# Mutating a Minibinder Against a VapC Family Toxin

The target is a bacterial VapC family toxin from a type II toxin-antitoxin system.

Target sequence: MAAVRVTAALLDTQPLLWALADDPRLPAAIAERIRAEPEGYGVSDVCLWEIAIKRSIGKLRVPDDLPRAIAEIGFSQVAITRHQVWAVGNMPLHHRDPFDRLLVAQAMDLDLPVVSSDRALADYDIAVVWEQLDQCGPSPHRHA

Starting binder sequence: RRRSASSYFGEIEIEIDDDADDAEENLMIAEAFLRMIEELSGDDDDGFFRYLAAFMAREALEAYLEAREEQQ

This is the structural model for those sequences.
């Protein structure tokens, strides 16, 4: 089952939720690309865990079947690997959300950018996409 | 028009709390992961999910403790 087919980026939790809700806080250029080819965007198990945990503590409300809906819309699901978890221990501690730290480790391992409004993620030597582009951005995307 | 990804959920209301550095939230997150470990009865085949939940609980607790020390 499910090999990763991500060709564009991993989604941070907030952009994912904004895309699902058609929230205008997600930049329109990004929303259009996601709608055109959702399978190019990865939804990590980290984000699903963040959603589940924050729902359980009363900080977020979402439908119970959100994970199935994400798969049915066509986003690629990205599993967490042991290698990615061990890599977090070597990352600098920037007092960041623990979910963000693991997502960043995953993005580094997969050599993918992250769609996020949080510019601080770029402190970890990954590409962060928010307004599209771009371009000419000299982000070191080696092999997509 | 094509709103396929968002129109699937239609008019659901997703409330997002934007307090990214809430130290109390990190303590609640750590507690939630610990409860999740108790609910992983033994069907976690190679222990990976239990290990991951414990790792995340520790990360959240450390974030909480560092924020509390900075407030002194």
């Amino acid at each position: 089952m499910a090999a990763v087919r991500v060709t564009a980026a991993l989604l941070d939790t907030q952009p994912l939720l904004w895309a699902l809700a058609d929230d205008p806080r997600l930049p329109a250029a990004i929303a259009e690309r996601i709608r055109a080819e959702p399978e190019g965007y990865g939804v990590s198990d980290v984000c699903l865990w963040e959603i589940a945990i924050k729902r359980s503590i009363g900080k977020l409300r979402v439908p119970d079947d959100l994970p199935r809906a994400i798969a049915e819309i066509g986003f690629s699901q990205v599993a967490i690997t042991r290698h990615q978890v061990w890599a977090v221990g070597n990352m600098p501690l920037h007092h960041r959300d623990p979910f963000d730290r693991l997502l960043v480790a995953q993005a580094m391992d997969l050599d993918l950018p992250v769609v996020s409004s949080d510019r601080a993620l770029a402190d970890y030597d990954i590409a962060v996409v928010w307004e599209q582009l771009d371009q000419c951005g000299p982000s070191p995307h080696r092999h997509a | 028009r094509r709103r396929s990804a968002s129109s699937y959920f239609g008019e659901i209301e997703i409330e997002i709390d934007d307090d990214a550095d809430d130290a109390e939230e990190n303590l609640m997150i750590a507690e939630a992961f610990l409860r999740m470990i108790e609910e992983l009865s033994g069907d976690d085949d190679d222990g990976f999910f239990r290990y991951l939940a414990a790792f995340m609980a520790r990360e959240a607790l450390e974030a909480y403790l560092e924020a509390r020390e900075e407030q002194q």

All structures and outcomes here are computed, and none comes from a laboratory measurement.

1. Mutating binder serine 6 to arginine and tyrosine 8 to isoleucine leaves predicted binding about the same. Both lie in the binder's opening loop. Ser6 only grazes target Asp22, Tyr8 rests against target Ile73, and neither replacement finds a lasting partner. These contacts appear dispensable, and the starting design remains the parent sequence.

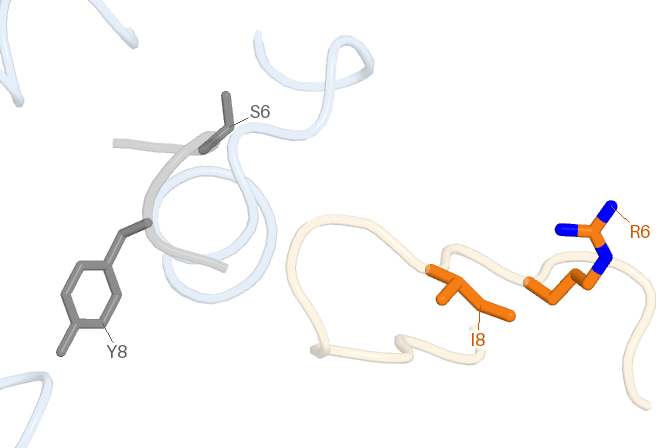
Tyrosine 8 to isoleucine and serine 6 to arginine, with the old binder overlaid on the new pose; old side chains are gray, new ones orange, and target residues, too distant to appear here, blue. Dashes in these pictures mark polar contacts in a single prediction; only those that persist from model to model count as bonds in the text.

2. With aspartate 46 changed to tyrosine and phenylalanine 49 to tryptophan, the binder is predicted to bind worse. In the parent, loop residue Asp46 forms a salt bridge with target Arg82, and Phe49 in helix 2 brushes target Trp49. The variant cannot be placed reliably, so lost charge pairing and added bulk are only possible explanations. Neither mutation is kept.

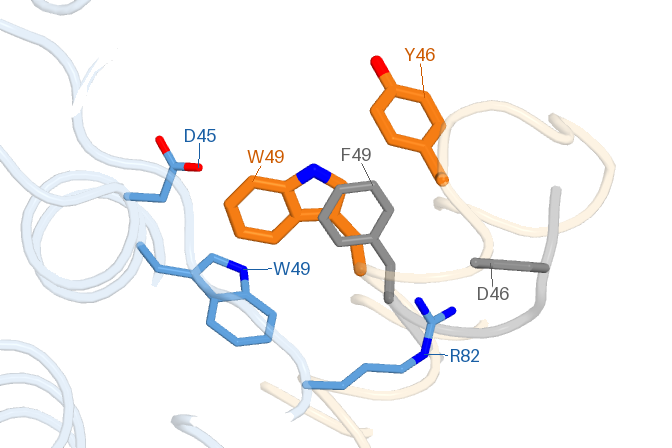
Phenylalanine 49 to tryptophan and aspartate 46 to tyrosine, with target Asp45, Trp49 and Arg82.

3. Changing aspartate 21 to asparagine and glutamate 59 to proline is strongly disfavored by the calculation, and the pair is dropped. Loop residue Asp21 has no regular target partner, but Glu59 in helix 2 pairs with target Arg101. The variant's pose is uncertain. Proline is the likelier culprit, since it removes the charge and lacks the backbone NH needed for helical hydrogen bonding.

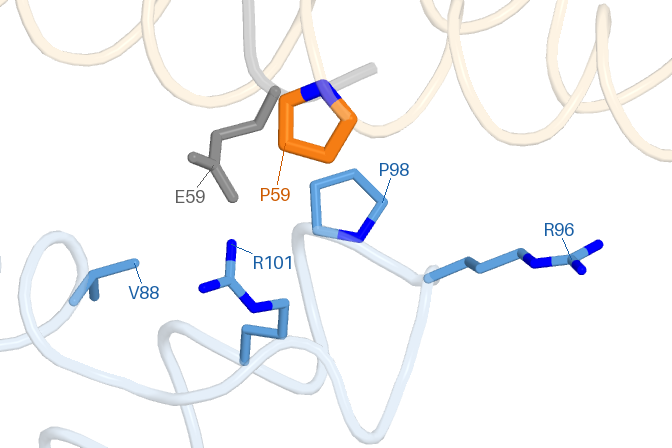
Glutamate 59 to proline, with target Val88, Arg96, Pro98 and Arg101.

4. The variant with alanine 20 to isoleucine and aspartate 22 to glutamate outperforms the parent in silico and becomes the new parent sequence. In the loop, Ile20 reaches target Lys59, whose long aliphatic stem suits a hydrophobic neighbor. Glu22 in helix 1 gives up the aspartate's salt bridge to that lysine. Farther off, binder Phe9 gains target Arg35 and Phe75, and binder Gly10 makes a backbone hydrogen bond with target Leu20, so the benefit may not be purely local.

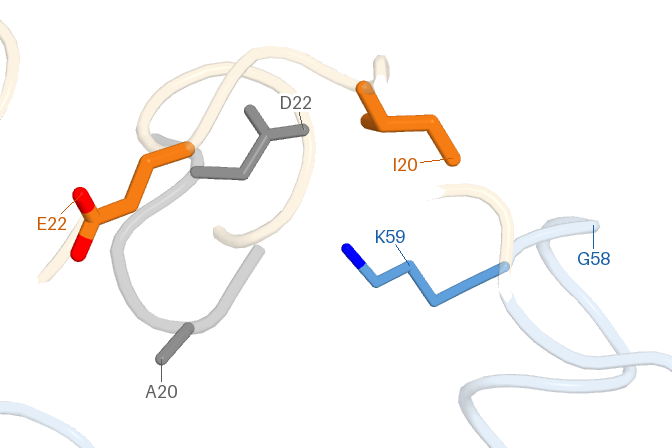
Alanine 20 to isoleucine and aspartate 22 to glutamate near target Gly58 and Lys59, with the old binder overlaid on the new pose.

5. Glutamate 25 to aspartate and methionine 36 to phenylalanine, both in helix 1, give a binder predicted to bind worse. Glu25 forms salt bridges with target Lys54 and Lys59, whereas the shorter aspartate holds only Lys59. Phe36 meets target Trp49 as the methionine does. The acid's reach may therefore matter, although some loop contacts also disappear. The parent stands.

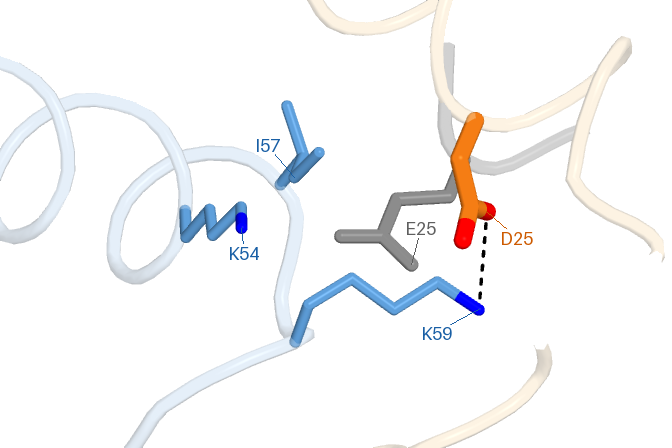
Glutamate 25 to aspartate, with target Lys54, Ile57 and Lys59.

6. Replacing isoleucine 16 with glutamate and aspartate 17 with asparagine makes little difference to the calculation. In this stretch of loop, Glu16 keeps the contacts with target Lys59 and Leu60 and adds a salt bridge to the lysine. Asn17 retains the hydrogen bonds to Lys59 and adds one to the backbone of target Gly58. New polar bonds may only repay the cost of displacing water, and the pair is not adopted.

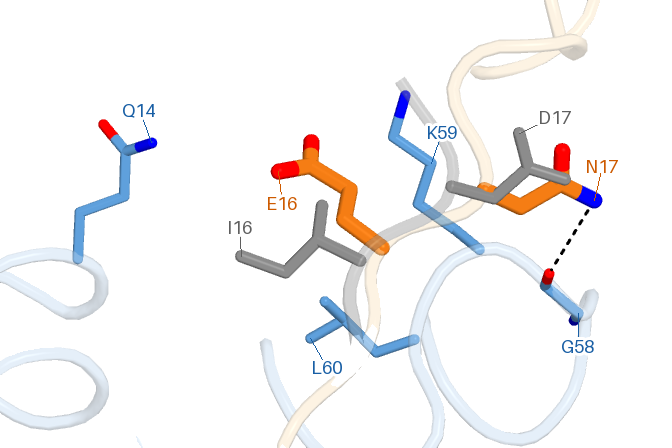
Aspartate 17 to asparagine and isoleucine 16 to glutamate, with target Gln14, Gly58, Lys59 and Leu60.

7. After the loop mutations phenylalanine 9 to glutamate and isoleucine 14 to leucine, the binder performs about as well in silico. Glu9 abandons a largely hydrophobic patch that includes target Leu20, Ile34, Ile73 and Phe75. Leu14 keeps target Leu17 but trades Val62 for Trp18. The pose shifts, and binder Glu13 takes over from Glu15 at target Arg61, suggesting that the loop can compensate by rearranging. The parent is retained.

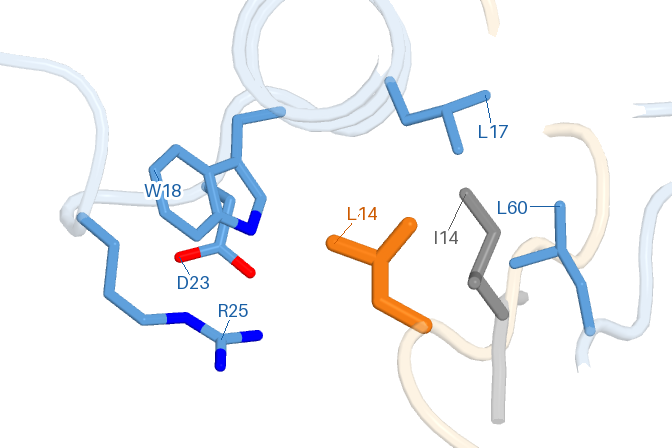
Isoleucine 14 to leucine near target Leu17, Trp18, Asp23, Arg25 and Leu60, with the old binder overlaid on the new pose.

8. The calculation disfavors serine 6 to aspartate combined with methionine 28 to valine, and both are discarded. Asp6 turns a glancing contact with target Arg35 into a salt bridge. Val28 in helix 1 still touches target Ile57, but a short, beta-branched side chain may cover it less well than methionine and is less suited to a helix. Binder Asp17 also loses a hydrogen bond to target Lys59.

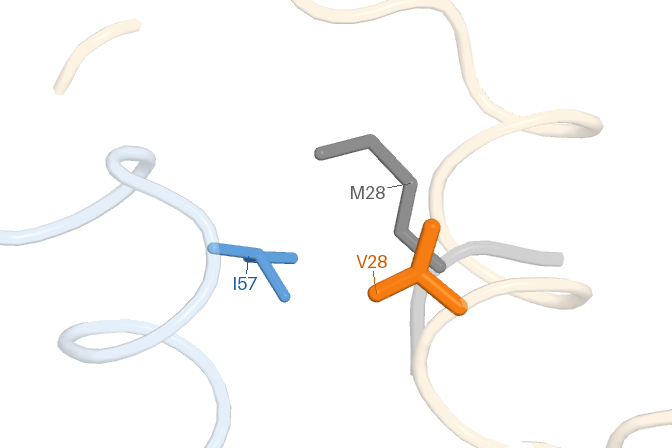
Methionine 28 to valine, with target Ile57.

9. Serine 6 to leucine and isoleucine 16 to valine leave predicted binding essentially unchanged, so the parent stays. Leu6 lies more fully against target Arg35 than serine does, and Val16 preserves the contacts with target Lys59 and Leu60. Having accepted both glutamate and valine, position 16 appears tolerant.

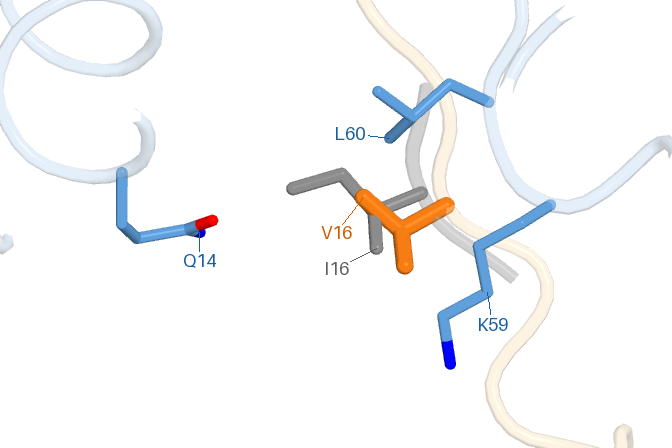
Isoleucine 16 to valine, with target Gln14, Lys59 and Leu60.

10. With methionine 28 mutated to threonine and tyrosine 51 to glutamate, the design underperforms in silico and is set aside. Thr28 still meets target Ile57 but, like valine, is short and beta-branched. In helix 2, Glu51 exchanges the ring's contact with target Val85 for a salt bridge to target Arg82. Either change could be costly by leaving hydrophobic surface less well covered.

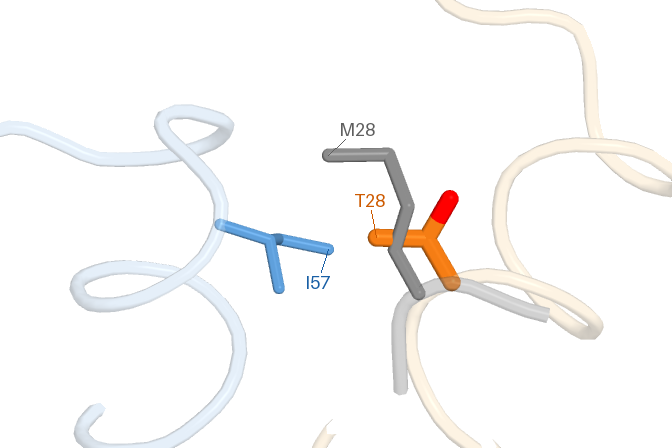
Methionine 28 to threonine, with target Ile57.

11. Glutamate 25 to arginine, together with isoleucine 29 to valine, is predicted to bind worse. Arg25 puts a positive charge where the parent pairs with target Lys54 and Lys59, and it makes no persistent contact. Val29, a turn along helix 1, still touches target Ile53 and Phe99. The lost salt bridges are the more apparent cause, and neither mutation is carried forward.

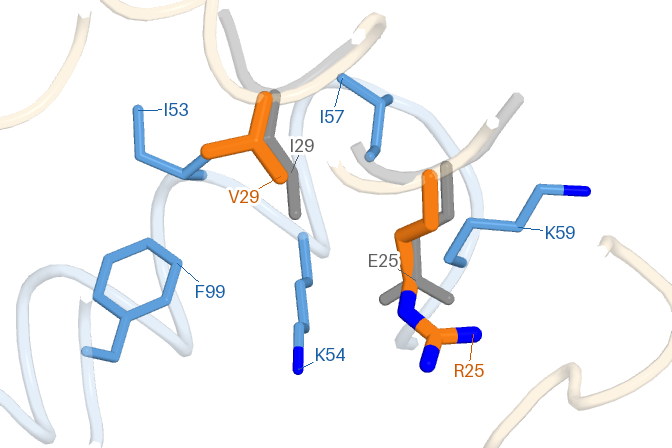
Isoleucine 29 to valine and glutamate 25 to arginine, with target Ile53, Lys54, Ile57, Lys59 and Phe99.

12. In helix 2, phenylalanine 55 to leucine and alanine 60 to isoleucine are jointly disfavored by the calculation. Phe55 covers target Val85 and Val88, while leucine only skims Val85. Ile60 presses more closely on target Pro98, and binder Met56 loses target Trp49. The larger residue at 60 may disturb how the helix sits, though the two effects cannot be separated. The parent is kept.

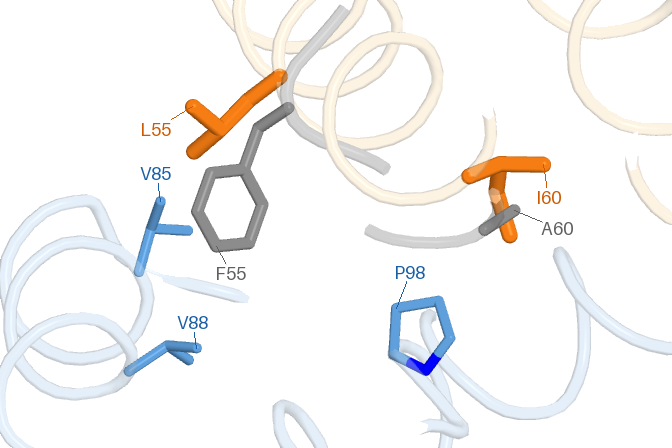
Phenylalanine 55 to leucine and alanine 60 to isoleucine, with target Val85, Val88 and Pro98.

13. Mutating isoleucine 12 to arginine and phenylalanine 55 to valine gives a design predicted to bind better, which becomes the parent sequence. The local contacts do not explain this: loop residue Arg12 keeps target Pro63 but loses Leu20 and Leu66, and Val55 keeps target Val85 but loses Val88. However, binder Met56 now reaches target Leu102, and binder Glu59 reaches Val88. Helix 2 may settle more snugly with valine, which holds Val85 where leucine only skimmed it.

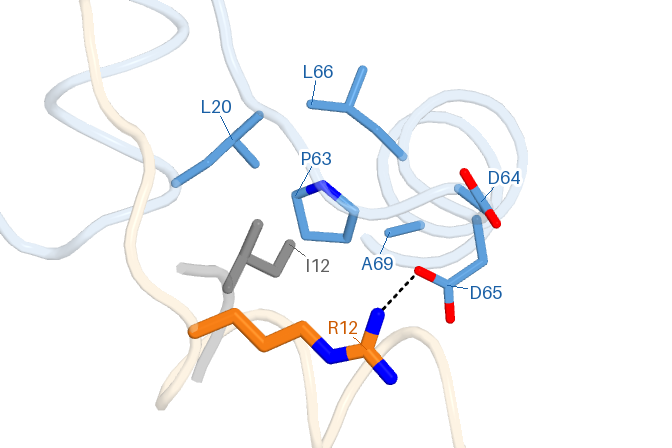
Isoleucine 12 to arginine, with target Leu20, Pro63, Asp64, Asp65, Leu66 and Ala69.

14. Alanine 5 to glutamate and phenylalanine 9 to alanine have no clear effect in silico and are not retained. Glu5 loses a marginal contact with target Ala69, and Ala9 touches target Ala21 in place of Leu20 and Pro63. Binder Tyr8 and Glu13 pick up Pro63, again suggesting that the loop can adjust to losing its phenylalanine.

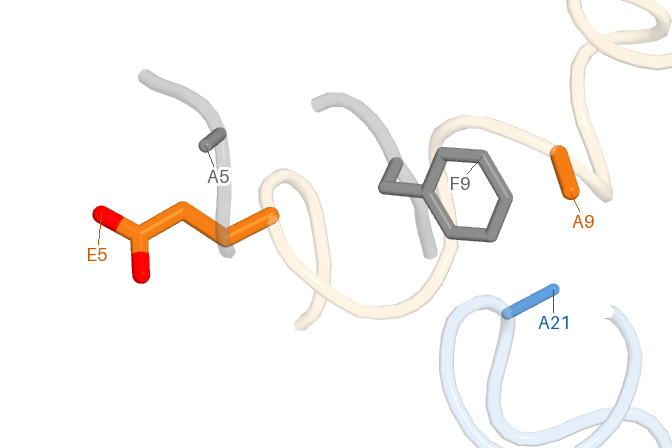
Phenylalanine 9 to alanine and alanine 5 to glutamate near target Ala21, with the old binder overlaid on the new pose.

15. With phenylalanine 48 and methionine 56 each changed to tryptophan, the binder is predicted to bind far worse. Both sit in helix 2: Phe48 nestles among target Ile80, Thr81, Arg82 and Val85, and Met56 lies against target Pro98, Phe99 and Leu102. No dependable pose emerges, plausibly because one or both sites lack room for an indole ring. The pair is rejected.

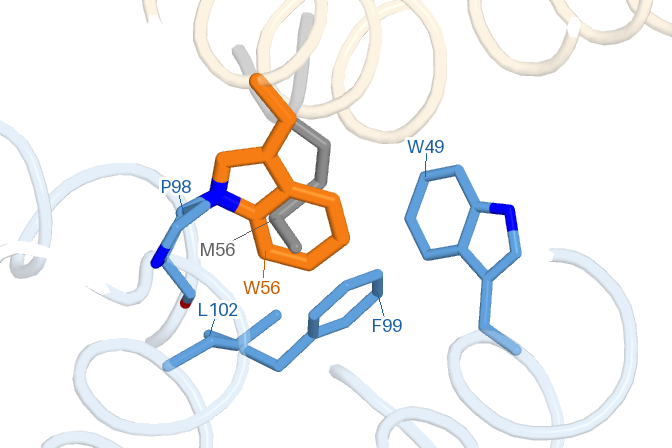
Methionine 56 to tryptophan, with target Trp49, Pro98, Phe99 and Leu102.

16. Aspartate 17 to glycine, paired with glutamate 70 to glutamine, underperforms in silico and is dropped. Gly17 preserves the backbone hydrogen bond with target Lys59 but has no side chain to lay against it, and may loosen the loop. Near the end of helix 2, neutral Gln70 loses the salt bridge to target Arg96. Either loss could account for the result.

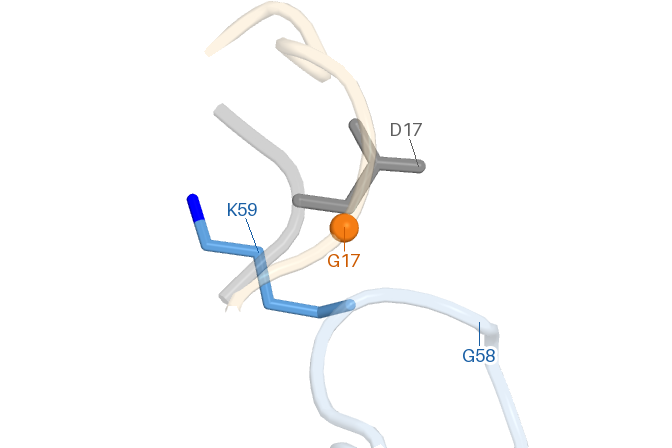
Aspartate 17 to glycine, with target Gly58 and Lys59.

17. Phenylalanine 9 to leucine and glutamate 25 to asparagine are heavily disfavored by the calculation, leaving the parent in place. Leu9 keeps target Leu20 and Pro63. Asn25 hydrogen-bonds to target Lys59 but forfeits the salt bridges to it and to Lys54. Since position 9 has tolerated more drastic changes, the missing charge at 25 is the probable cause.

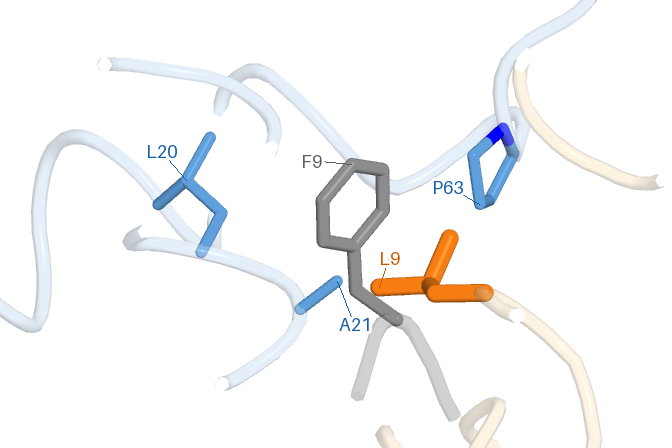
Phenylalanine 9 to leucine near target Leu20, Ala21 and Pro63, with the old binder overlaid on the new pose.

18. Changing aspartate 17 to glutamate and glutamate 25 to tyrosine yields a variant predicted to bind much worse, and it is discarded. Glu17 reproduces the aspartate's contacts with target Lys59. Tyr25 leans on target Lys54 and Ile57 but cannot form salt bridges. Every replacement at 25 has lost the ionic link to Lys54 and fared worse, although each came with another mutation.

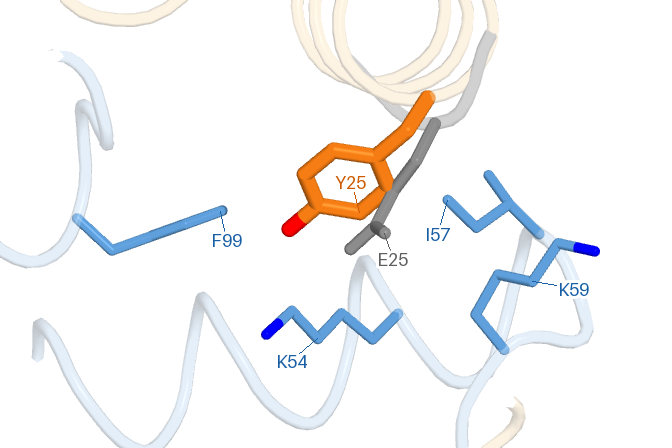
Glutamate 25 to tyrosine, with target Lys54, Ile57, Lys59 and Phe99.

19. The combination of aspartate 17 to asparagine and asparagine 26 to tyrosine is favored by the calculation and is adopted. Asn17 adds hydrogen bonds with target Gly58 and Lys59. In helix 1, Asn26 hardly reaches target Pro98, whereas the tyrosine ring spreads across Arg96, Asp97 and Pro98. Asn17 brought no net gain in trial 6, which hints that Tyr26 contributes more, but neither is tested alone.

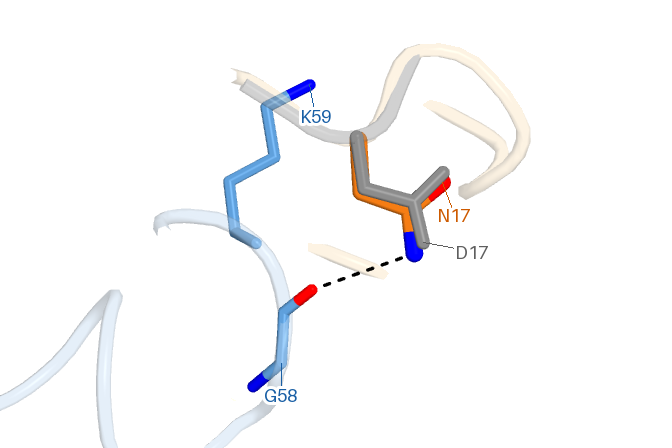
Aspartate 17 to asparagine, with target Gly58 and Lys59.

The best design comes from trial 19. It differs from the start at Arg12, Asn17, Ile20, Glu22, Val55 and Tyr26, and it is predicted to bind far better, with a confidently modelled interface.

Final binder sequence: RRRSASSYFGEREIEINDDIDEAEEYLMIAEAFLRMIEELSGDDDDGFFRYLAAVMAREALEAYLEAREEQQ

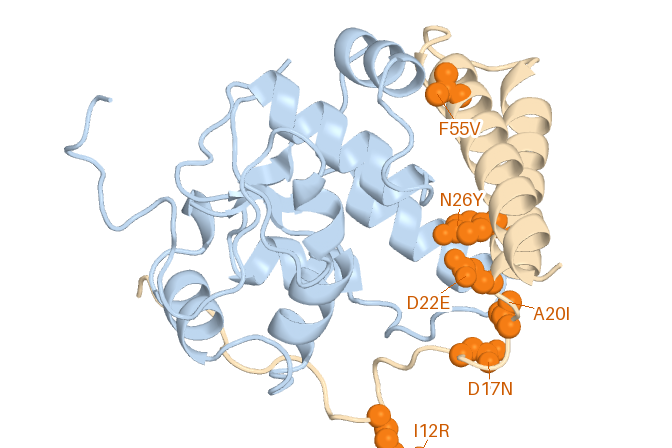
The final complex, with the target pale blue, the binder pale orange and the side chains that differ from the start as orange spheres.

For this target, the predictions favor a closely fitted hydrophobic core on the two binder helices. In helix 1, Met28, Ile29, Ala32, Phe33 and Met36 cover target Trp49, Ile53, Ile57 and Phe99, while Tyr26 extends the surface to Pro98. In helix 2, Phe48, Tyr51, Leu52 and Val55 gather around target Val85, and flexible Met56 meets Pro98, Phe99 and Leu102.

Around this core, the calculation favors acids facing the target's basic residues. The best supported is binder Glu25, long enough to pair with both Lys54 and Lys59. Binder Glu59 pairs with target Arg101, and Glu22 and Glu70 with Arg96. In the loop, hydrogen-bonding Asn17 and hydrophobic Ile20 suit target Lys59, while binder positions 8, 9 and 16 appear permissive.

With the caution that all mutations came in pairs, the predictions argue against replacing Glu25, putting short beta-branched residues at 28, placing proline at 59, or introducing tryptophan at 48, 49 or 56. They also give little reason to add peripheral salt bridges at the expense of hydrophobic fit.